# Fitting a nanobody to the helices of a Microvirga oxidoreductase

A surface that mixes charged and oily side chains poses a chemical problem: a binder must cover the nonpolar patches while giving partners to any charges it shields from water. The site here, on a putative oxidoreductase from Microvirga, was such a surface, with arginines and aspartates set among aliphatic residues on helices. All structures and binding effects described below were predicted by computation, not measured.

Target sequence (possibly one domain of the protein): MASDPVETARAARERLVVRRRGLLDDIASMEKISIDDALDLKIVQDAIDVVDRSIEEEHAQRSRLYDAVDESGSEARPL

Starting nanobody (VHH): QVQLVESGGGLVQSGDSLRLSCTASGRISGIVFVGWYRQAPGKRRELVADILLAGSTDYADSVKGRFTISRDNTKDTVYLQMNSLKPEDTAVYYCNAIDVATAEEYWGKGTQVTVSS

A model of the two together, with the target as the first chain:
């Protein structure tokens, strides 16, 4: 349905967050942490961080576009 | 672009087994999450099972002990083995994946599973 990259990224993020919660619950309920669970927890968290970075970059790009249109000769570069 | 194609659905009788396959086309180098979801008419889509990149699995309570998810990264394929099928398992089954490199989410178009009593 929607093909907006930000909305697609948000949907993916929500699923990753839900899965991270499930992974943490599994780890908390075990007497010892499995290697697979520990690796997958890191992998899921890294994927969430990638999604957050992508959303931040899209928002920054949109902000720079609007600033360039509105300002008469000055620009701010996001940091 | 990644495309997910489900296969293996069909009409079976209660107690039968069926194996679904989800094959990815395109560049798939690090899918962090592959899930099977199902949706019966008039119901919300629900997670059935998933498998993560390192092999961690999770199952809905309603399918634990009956369904097994597995993956073959050499074929870019995830399988859902469904044993002891019940009429309640009747639904369209969808494959879902999230690419670790882009964090993009992909969905298949679904495959129908119908379990008659």
């Amino acid at each position: 349905m929607a093909s907006d990259p930000v909305e697609t990224a948000r949907a993916a993020r929500e699923r990753l967050v839900v899965r991270r919660r499930g992974l943490l619950d599994d780890i908390a309920s075990m007497e010892k942490i499995s290697i697979d669970d520990a690796l997958d927890l890191k992998i899921v968290q890294d994927a969430i961080d990638v999604v957050d970075r992508s959303i931040e970059e899209e928002h920054a790009q949109r902000s720079r576009l609007y600033d360039a249109v509105d300002e008469s000769g000055s620009e701010a570069r996001p940091l | 672009q990644v495309q997910l194609v489900e296969s293996g659905g069909g009409l079976v009788q209660s107690g039968d087994s069926l194996r679904l396959s989800c094959t990815a086309s395109g560049r798939i180098s690090g899918i962090v999450f592959v899930g099977w979801y199902r949706q019966a008419p008039g119901k919300r889509r629900e997670l059935v099972a998933d498998i993560l990149l390192a092999g961690s699995t999770d199952y809905a309570d309603s399918v634990k002990g009956r369904f097994t998810i597995s993956r073959d990264n050499t074929k870019d394929t995830v399988y859902l083995q469904m044993n002891s099928l019940k009429p309640e398992d009747t639904a369209v089954y969808y494959c879902n994946a999230i690419d670790v490199a882009t964090a993009e989410e992909y969905w298949g178009k679904g495959t129908q599973v119908t379990v008659s009593s």

Residues are numbered sequentially along each chain, not by an antibody scheme. Every mutation was made in the best design so far and compared with it. Mutated residues always belong to the binder.

## 1. S56->M

The S56->M mutant was a far poorer predicted binder. In CDR2, serine had hydrogen-bonded to the target's D37 and D40 and to the backbone at D36 and D37. With methionine, no reliable binding arrangement emerged. Its longer side chain lacks a hydroxyl and probably could not serve this acidic cluster.

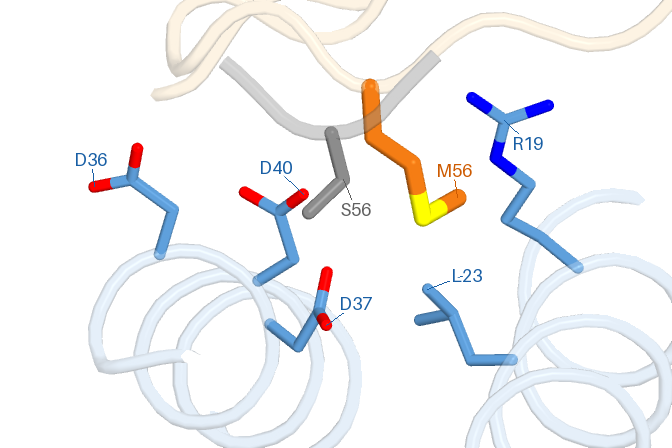
S56->M near target R19, L23, D36, D37 and D40, with the old side chain gray, the new one orange and target residues blue. Each close-up shows one of several predicted models, with close polar atoms joined by dashes; only those that persist from model to model count as bonds in the text.

## 2. T102->V

T102->V left predicted binding about the same. Neither residue made steady contact with the target from this CDR3 position, so trading a hydroxyl for a methyl presumably mattered little, although binder I98 lost contact with target A12. Threonine stayed.

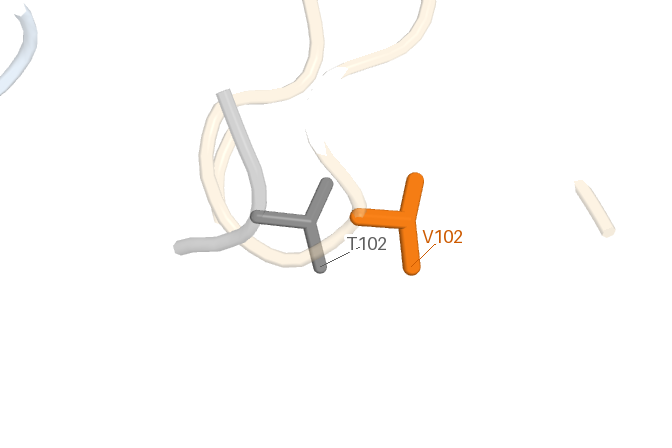
T102->V, with no target residue near enough to draw.

## 3. A54->D

With A54->D, the modelled interaction got much weaker. The CDR2 alanine had rested against target L39 and D40, with a backbone hydrogen bond to D40. The mutant could not be placed with confidence. Aspartate would bring both bulk and negative charge beside that carboxylate, and either could have been responsible.

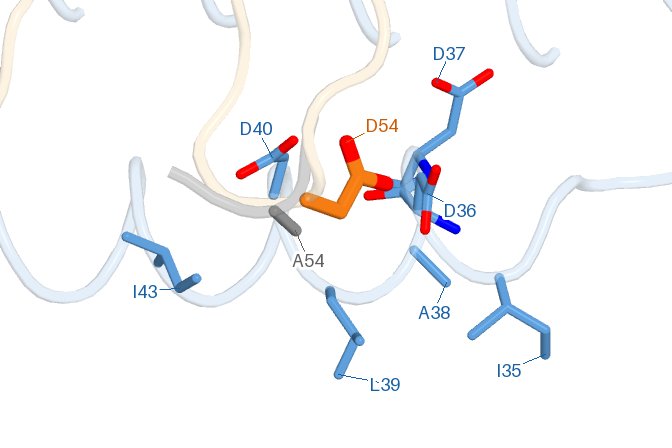
A54->D overlaid on the earlier design's pose, beside target I35 through D40 and I43.

## 4. L52->N

L52->N was predicted to diminish binding sharply. This CDR2 leucine had lain against target R19, L23 and D40, and without it the model found no dependable pose. Even charged residues have nonpolar carbons along their side chains, which leucine likely covered better than a polar amide could.

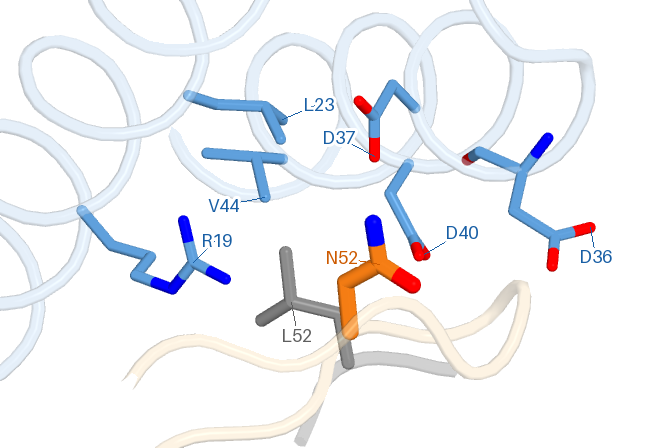
L52->N overlaid on the earlier design's pose, near target R19, L23, D36, D37, D40 and V44.

## 5. S56->N

The S56->N mutant was inferior by the score, and its placement on the target was uncertain. Asparagine can donate hydrogen bonds, yet it did not stand in for serine at target D36, D37 and D40. Taken with the methionine result, this suggested that the position needed small size as well as polarity.

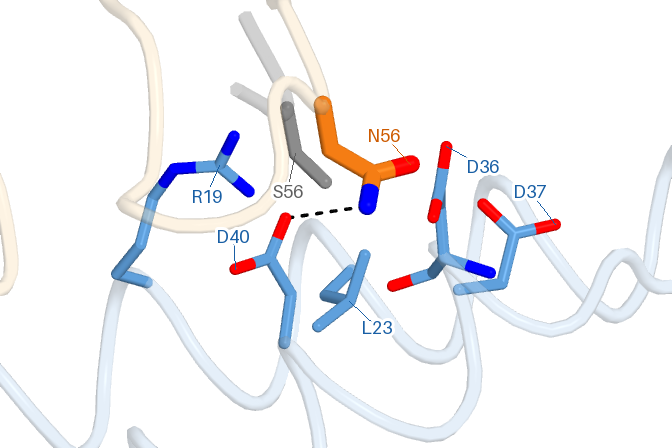
S56->N near target R19, L23, D36, D37 and D40.

## 6. F33->Y

F33->Y was predicted to boost binding. In CDR1, phenylalanine had touched only target R19, whereas tyrosine reached R15 as well. Binder N96 gained a hydrogen bond and packing with R15, and the backbone of binder T57 bonded to R19. Binder E105 stopped packing against R15, and an unfavorable approach between binder D58 and target D26 disappeared.

Aromatic rings sit well against arginine, and the added hydroxyl may have helped settle the neighboring groups. This mutant became the best design so far.

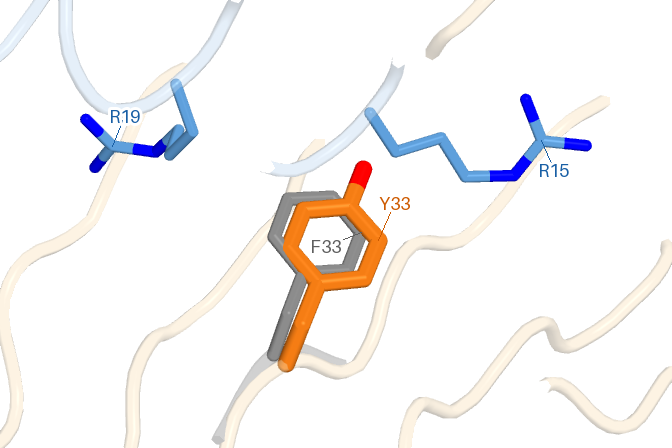
F33->Y beside target R15 and R19.

## 7. D50->A

The D50->A mutant was predicted to bind far more weakly. The CDR2 aspartate had lain against target R19 and formed a salt bridge with it; alanine yielded no trustworthy pose. Removing the carboxylate probably left a partly covered positive charge without its partner.

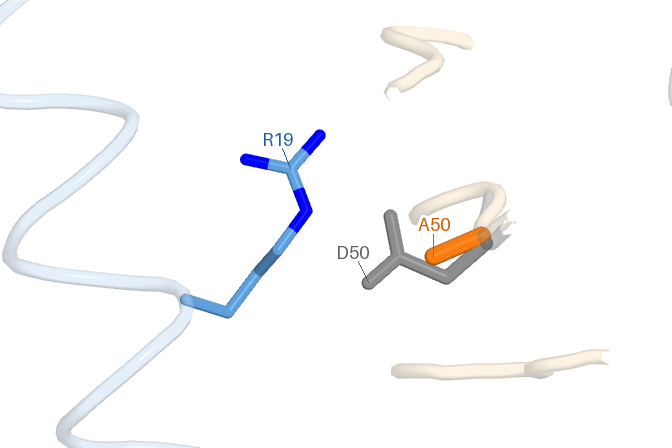
D50->A overlaid on the earlier design's pose, beside target R19.

## 8. E104->Q

E104->Q gave a better predicted binder. The CDR3 glutamate had made no lasting contact, but glutamine hydrogen-bonded to the backbone of target P5 and leaned on T8. The two side chains have nearly the same shape, but only the amide can donate a hydrogen bond to a backbone carbonyl, which plausibly explained the gain. Q104 was carried forward alongside Y33.

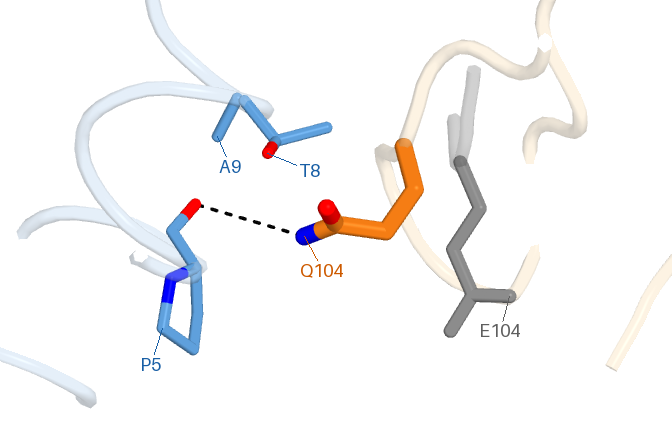
E104->Q near target P5, T8 and A9.

## 9. Q104->I

After Q104->I, the modelled interaction got weaker. Isoleucine kept neither the bond to target P5 nor the contact with T8. Binder Y33 and N96 also stopped packing against target R15, and binder V100 left target V50. New contacts from binder V32 to target V44 and binder E105 to R15 apparently did not compensate for losing the amide.

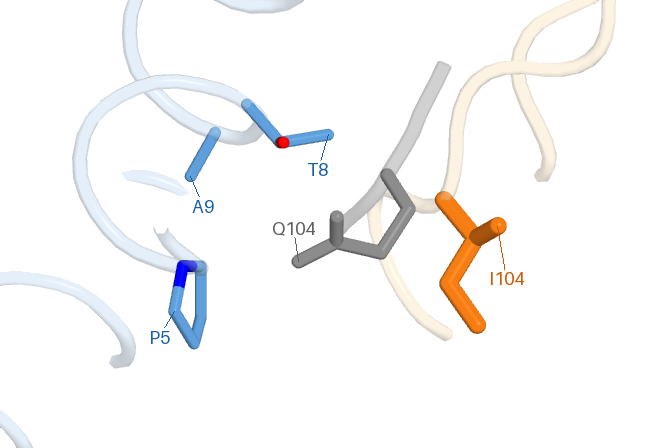
Q104->I near target P5, T8 and A9.

## 10. I28->T

The I28->T mutant was superior by the score. Neither side chain at this CDR1 position held a steady contact with the target, and the only other change was that binder V100 moved off target V50. The contacts therefore did not explain the gain. T28 joined Y33 and Q104 in the best design so far.

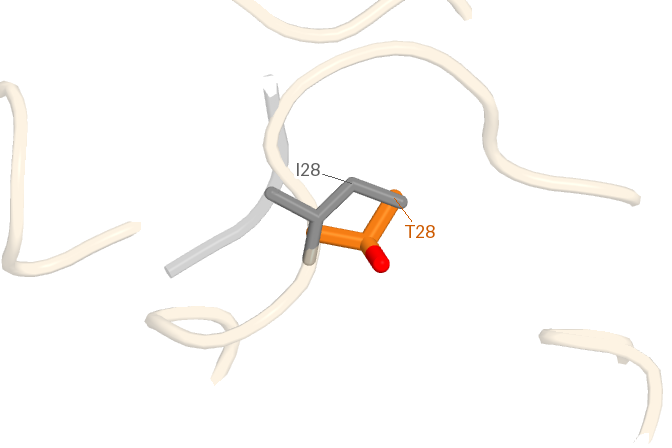
I28->T, with no target residue close enough to appear.

## 11. V100->A

V100->A was predicted to diminish binding. Alanine still touched target A47, as valine had, but other parts of CDR3 let go: binder Q104 lost its bond to target P5, and binder E105 lost contact with target A11 and A12. Binder A54 picked up target D36. Valine's branched side chain may have been holding CDR3 in position.

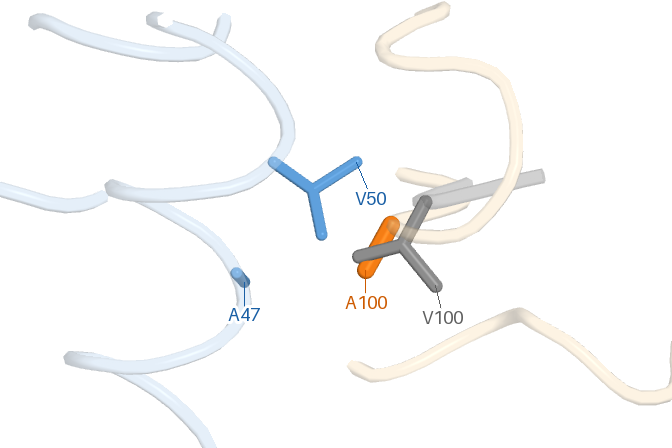
V100->A near target A47 and V50.

## 12. L52->A

The L52->A mutant was far inferior by the score. Leucine had by now spanned target R19, L23, D40 and V44, while alanine reached only D40. Binder S56 gained hydrogen bonds to R19 but lost its bond to the target D36 backbone, and packing by binder Y33 on R15 and binder D50 on R19 disappeared. Nonpolar character without enough bulk seemed insufficient here.

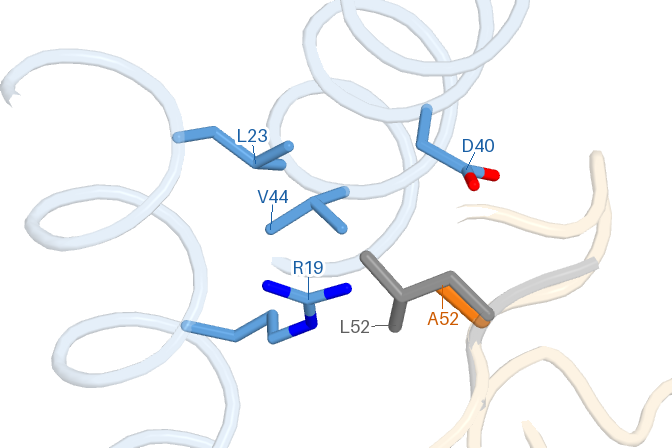
L52->A near target R19, L23, D40 and V44.

## 13. N96->E

N96->E made no real difference to the modelled interaction. At the base of CDR3, a salt bridge to target R15 replaced asparagine's hydrogen bond. However, binder E105 lost its own salt bridge to R15, binder W107 lost contact with it, and binder Q104 traded packing on target T8 for a hydrogen bond. The arginine seemed simply to have swapped acidic partners. N96 was kept.

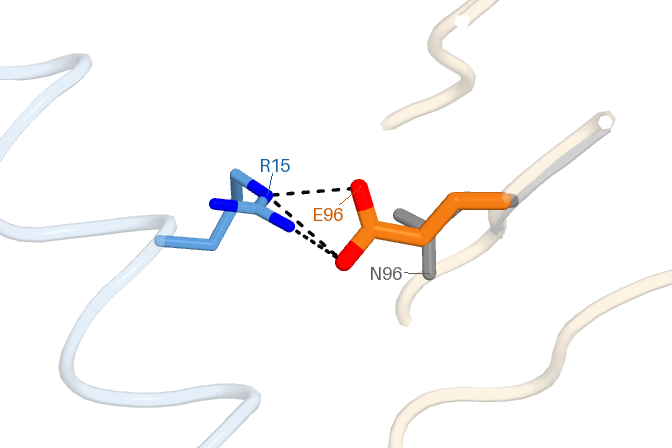
N96->E beside target R15.

## 14. E105->D

The E105->D mutant was predicted to bind more weakly. In CDR3, glutamate had lain across target A11 and A12 while forming a salt bridge with R15. Aspartate kept the bridge and A12 but lost A11, and binder Y33 and framework Y37 lost their contacts with R15. The same charge on a shorter arm probably disturbed the arrangement around the arginine.

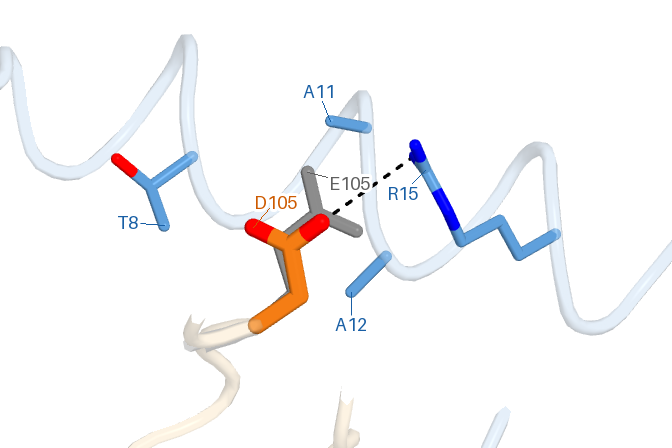
E105->D near target T8, A11, A12 and R15.

## 15. Q104->I

Q104->I, this time in the design carrying T28, gave a much poorer predicted binder. Isoleucine did touch target T8 but could not hydrogen-bond to the P5 backbone. Packing of binder Y37 on target R15 and binder E105 on target A12 was also lost. Both isoleucine mutants thus pointed to the value of glutamine's hydrogen bond.

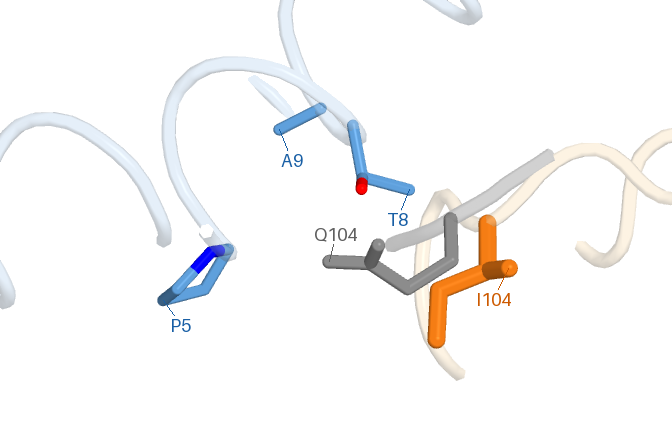
Q104->I beside target P5, T8 and A9.

## 16. A54->N

A54->N was predicted to diminish binding greatly. Alanine's close fit against target L39 and D40 gave way to a complex with no well-defined pose. Since neutral asparagine fared as badly as aspartate, charge repulsion alone could not account for both results. A larger polar side chain probably did not fit here.

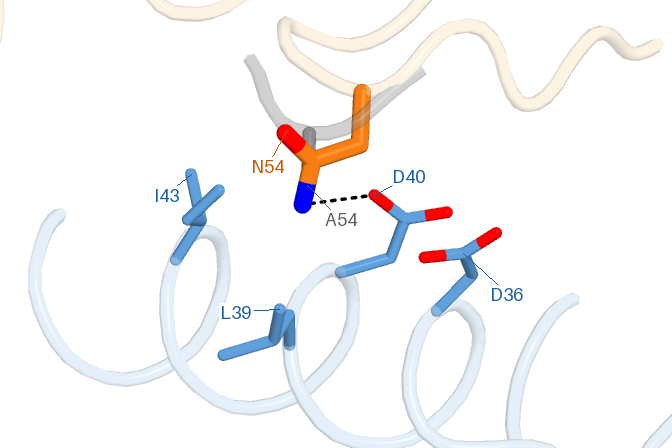
A54->N near target D36, L39, D40 and I43.

## 17. E105->R

With E105->R, the modelled interaction became far weaker. Arginine still covered target A11 and A12, but it put a positive charge beside target R15 where the salt bridge had been. Binder Y37 and N96 lost their hydrogen bonds to R15, while binder D50 gained a salt bridge to it and the binder S56 backbone bonded to target R19. Together with the aspartate mutant, this suggested that both length and negative charge mattered.

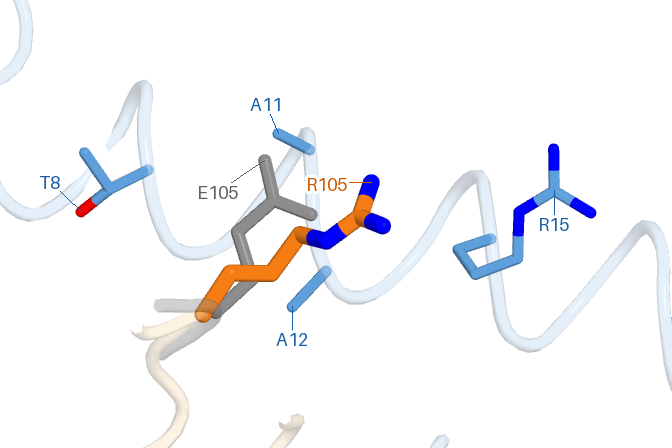
E105->R near target T8, A11, A12 and R15.

## 18. L52->M

The L52->M mutant was about level by the score. Methionine kept target R19, D40 and V44 and exchanged L23 for I43, while the binder S56 backbone gained a bond to R19. Unlike asparagine or alanine, another large nonpolar side chain seemed able to fill this space. Leucine stayed.

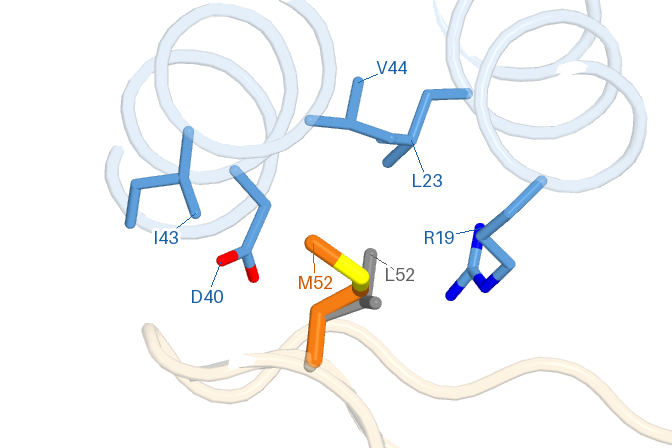
L52->M near target R19, L23, D40, I43 and V44.

## 19. D58->N

D58->N left predicted binding essentially unchanged. The CDR2 aspartate had only grazed target R19, and asparagine sat more firmly against it. The charge at this position apparently contributed little, and the mutation was not kept.

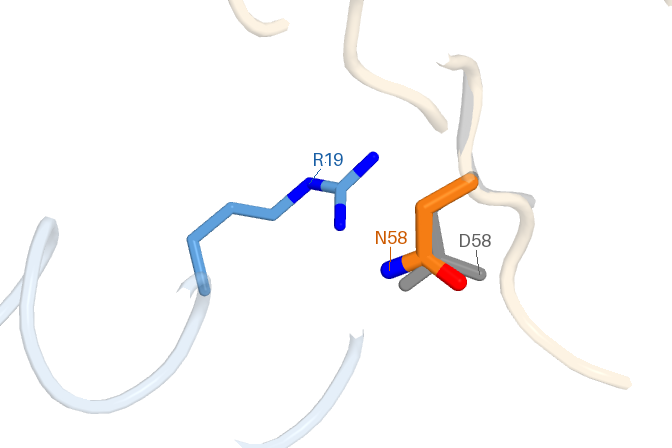
D58->N beside target R19.

## What this target wants from a binder

The best design overall carried I28->T, F33->Y and E104->Q. It was a far better predicted binder than the starting nanobody, and its interface was modelled with confidence.

Final sequence: QVQLVESGGGLVQSGDSLRLSCTASGRTSGIVYVGWYRQAPGKRRELVADILLAGSTDYADSVKGRFTISRDNTKDTVYLQMNSLKPEDTAVYYCNAIDVATAQEYWGKGTQVTVSS

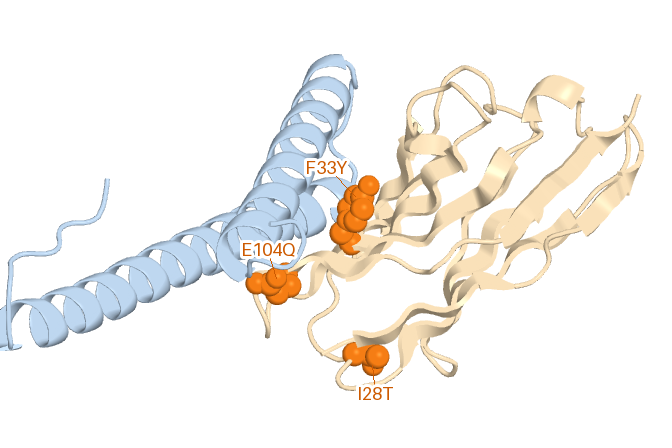
The final complex, with the target pale blue, the binder pale orange and the side chains that differ from the start shown as orange spheres.

The predictions favored surrounding the target's R15 and R19 with aromatic rings and well-placed acids. On the binder, this meant tyrosine at 33, aspartate at 50 to pair with R19, and glutamate at 105 to pair with R15, supported by Y37, N96, I98 and W107. An additional acid at 96 brought no gain.

Around target D40, the models favored a close-fitting CDR2, with backbone hydrogen bonds from binder residues 53 through 56, a small alanine at 54, serine's compact hydroxyl at 56 and a large nonpolar side chain, leucine or methionine, at 52. In CDR3, they favored valine at 100 against target A47 and glutamine at 104 to reach the target P5 backbone. Threonine at binder position 28 helped for reasons the contacts did not reveal.

The changes to avoid, by these predictions, were larger side chains at binder positions 54 and 56, a small or polar one at 52, loss of the acid at 50, a trimmed side chain at 100, a nonpolar one at 104, and a shorter or positively charged one at 105.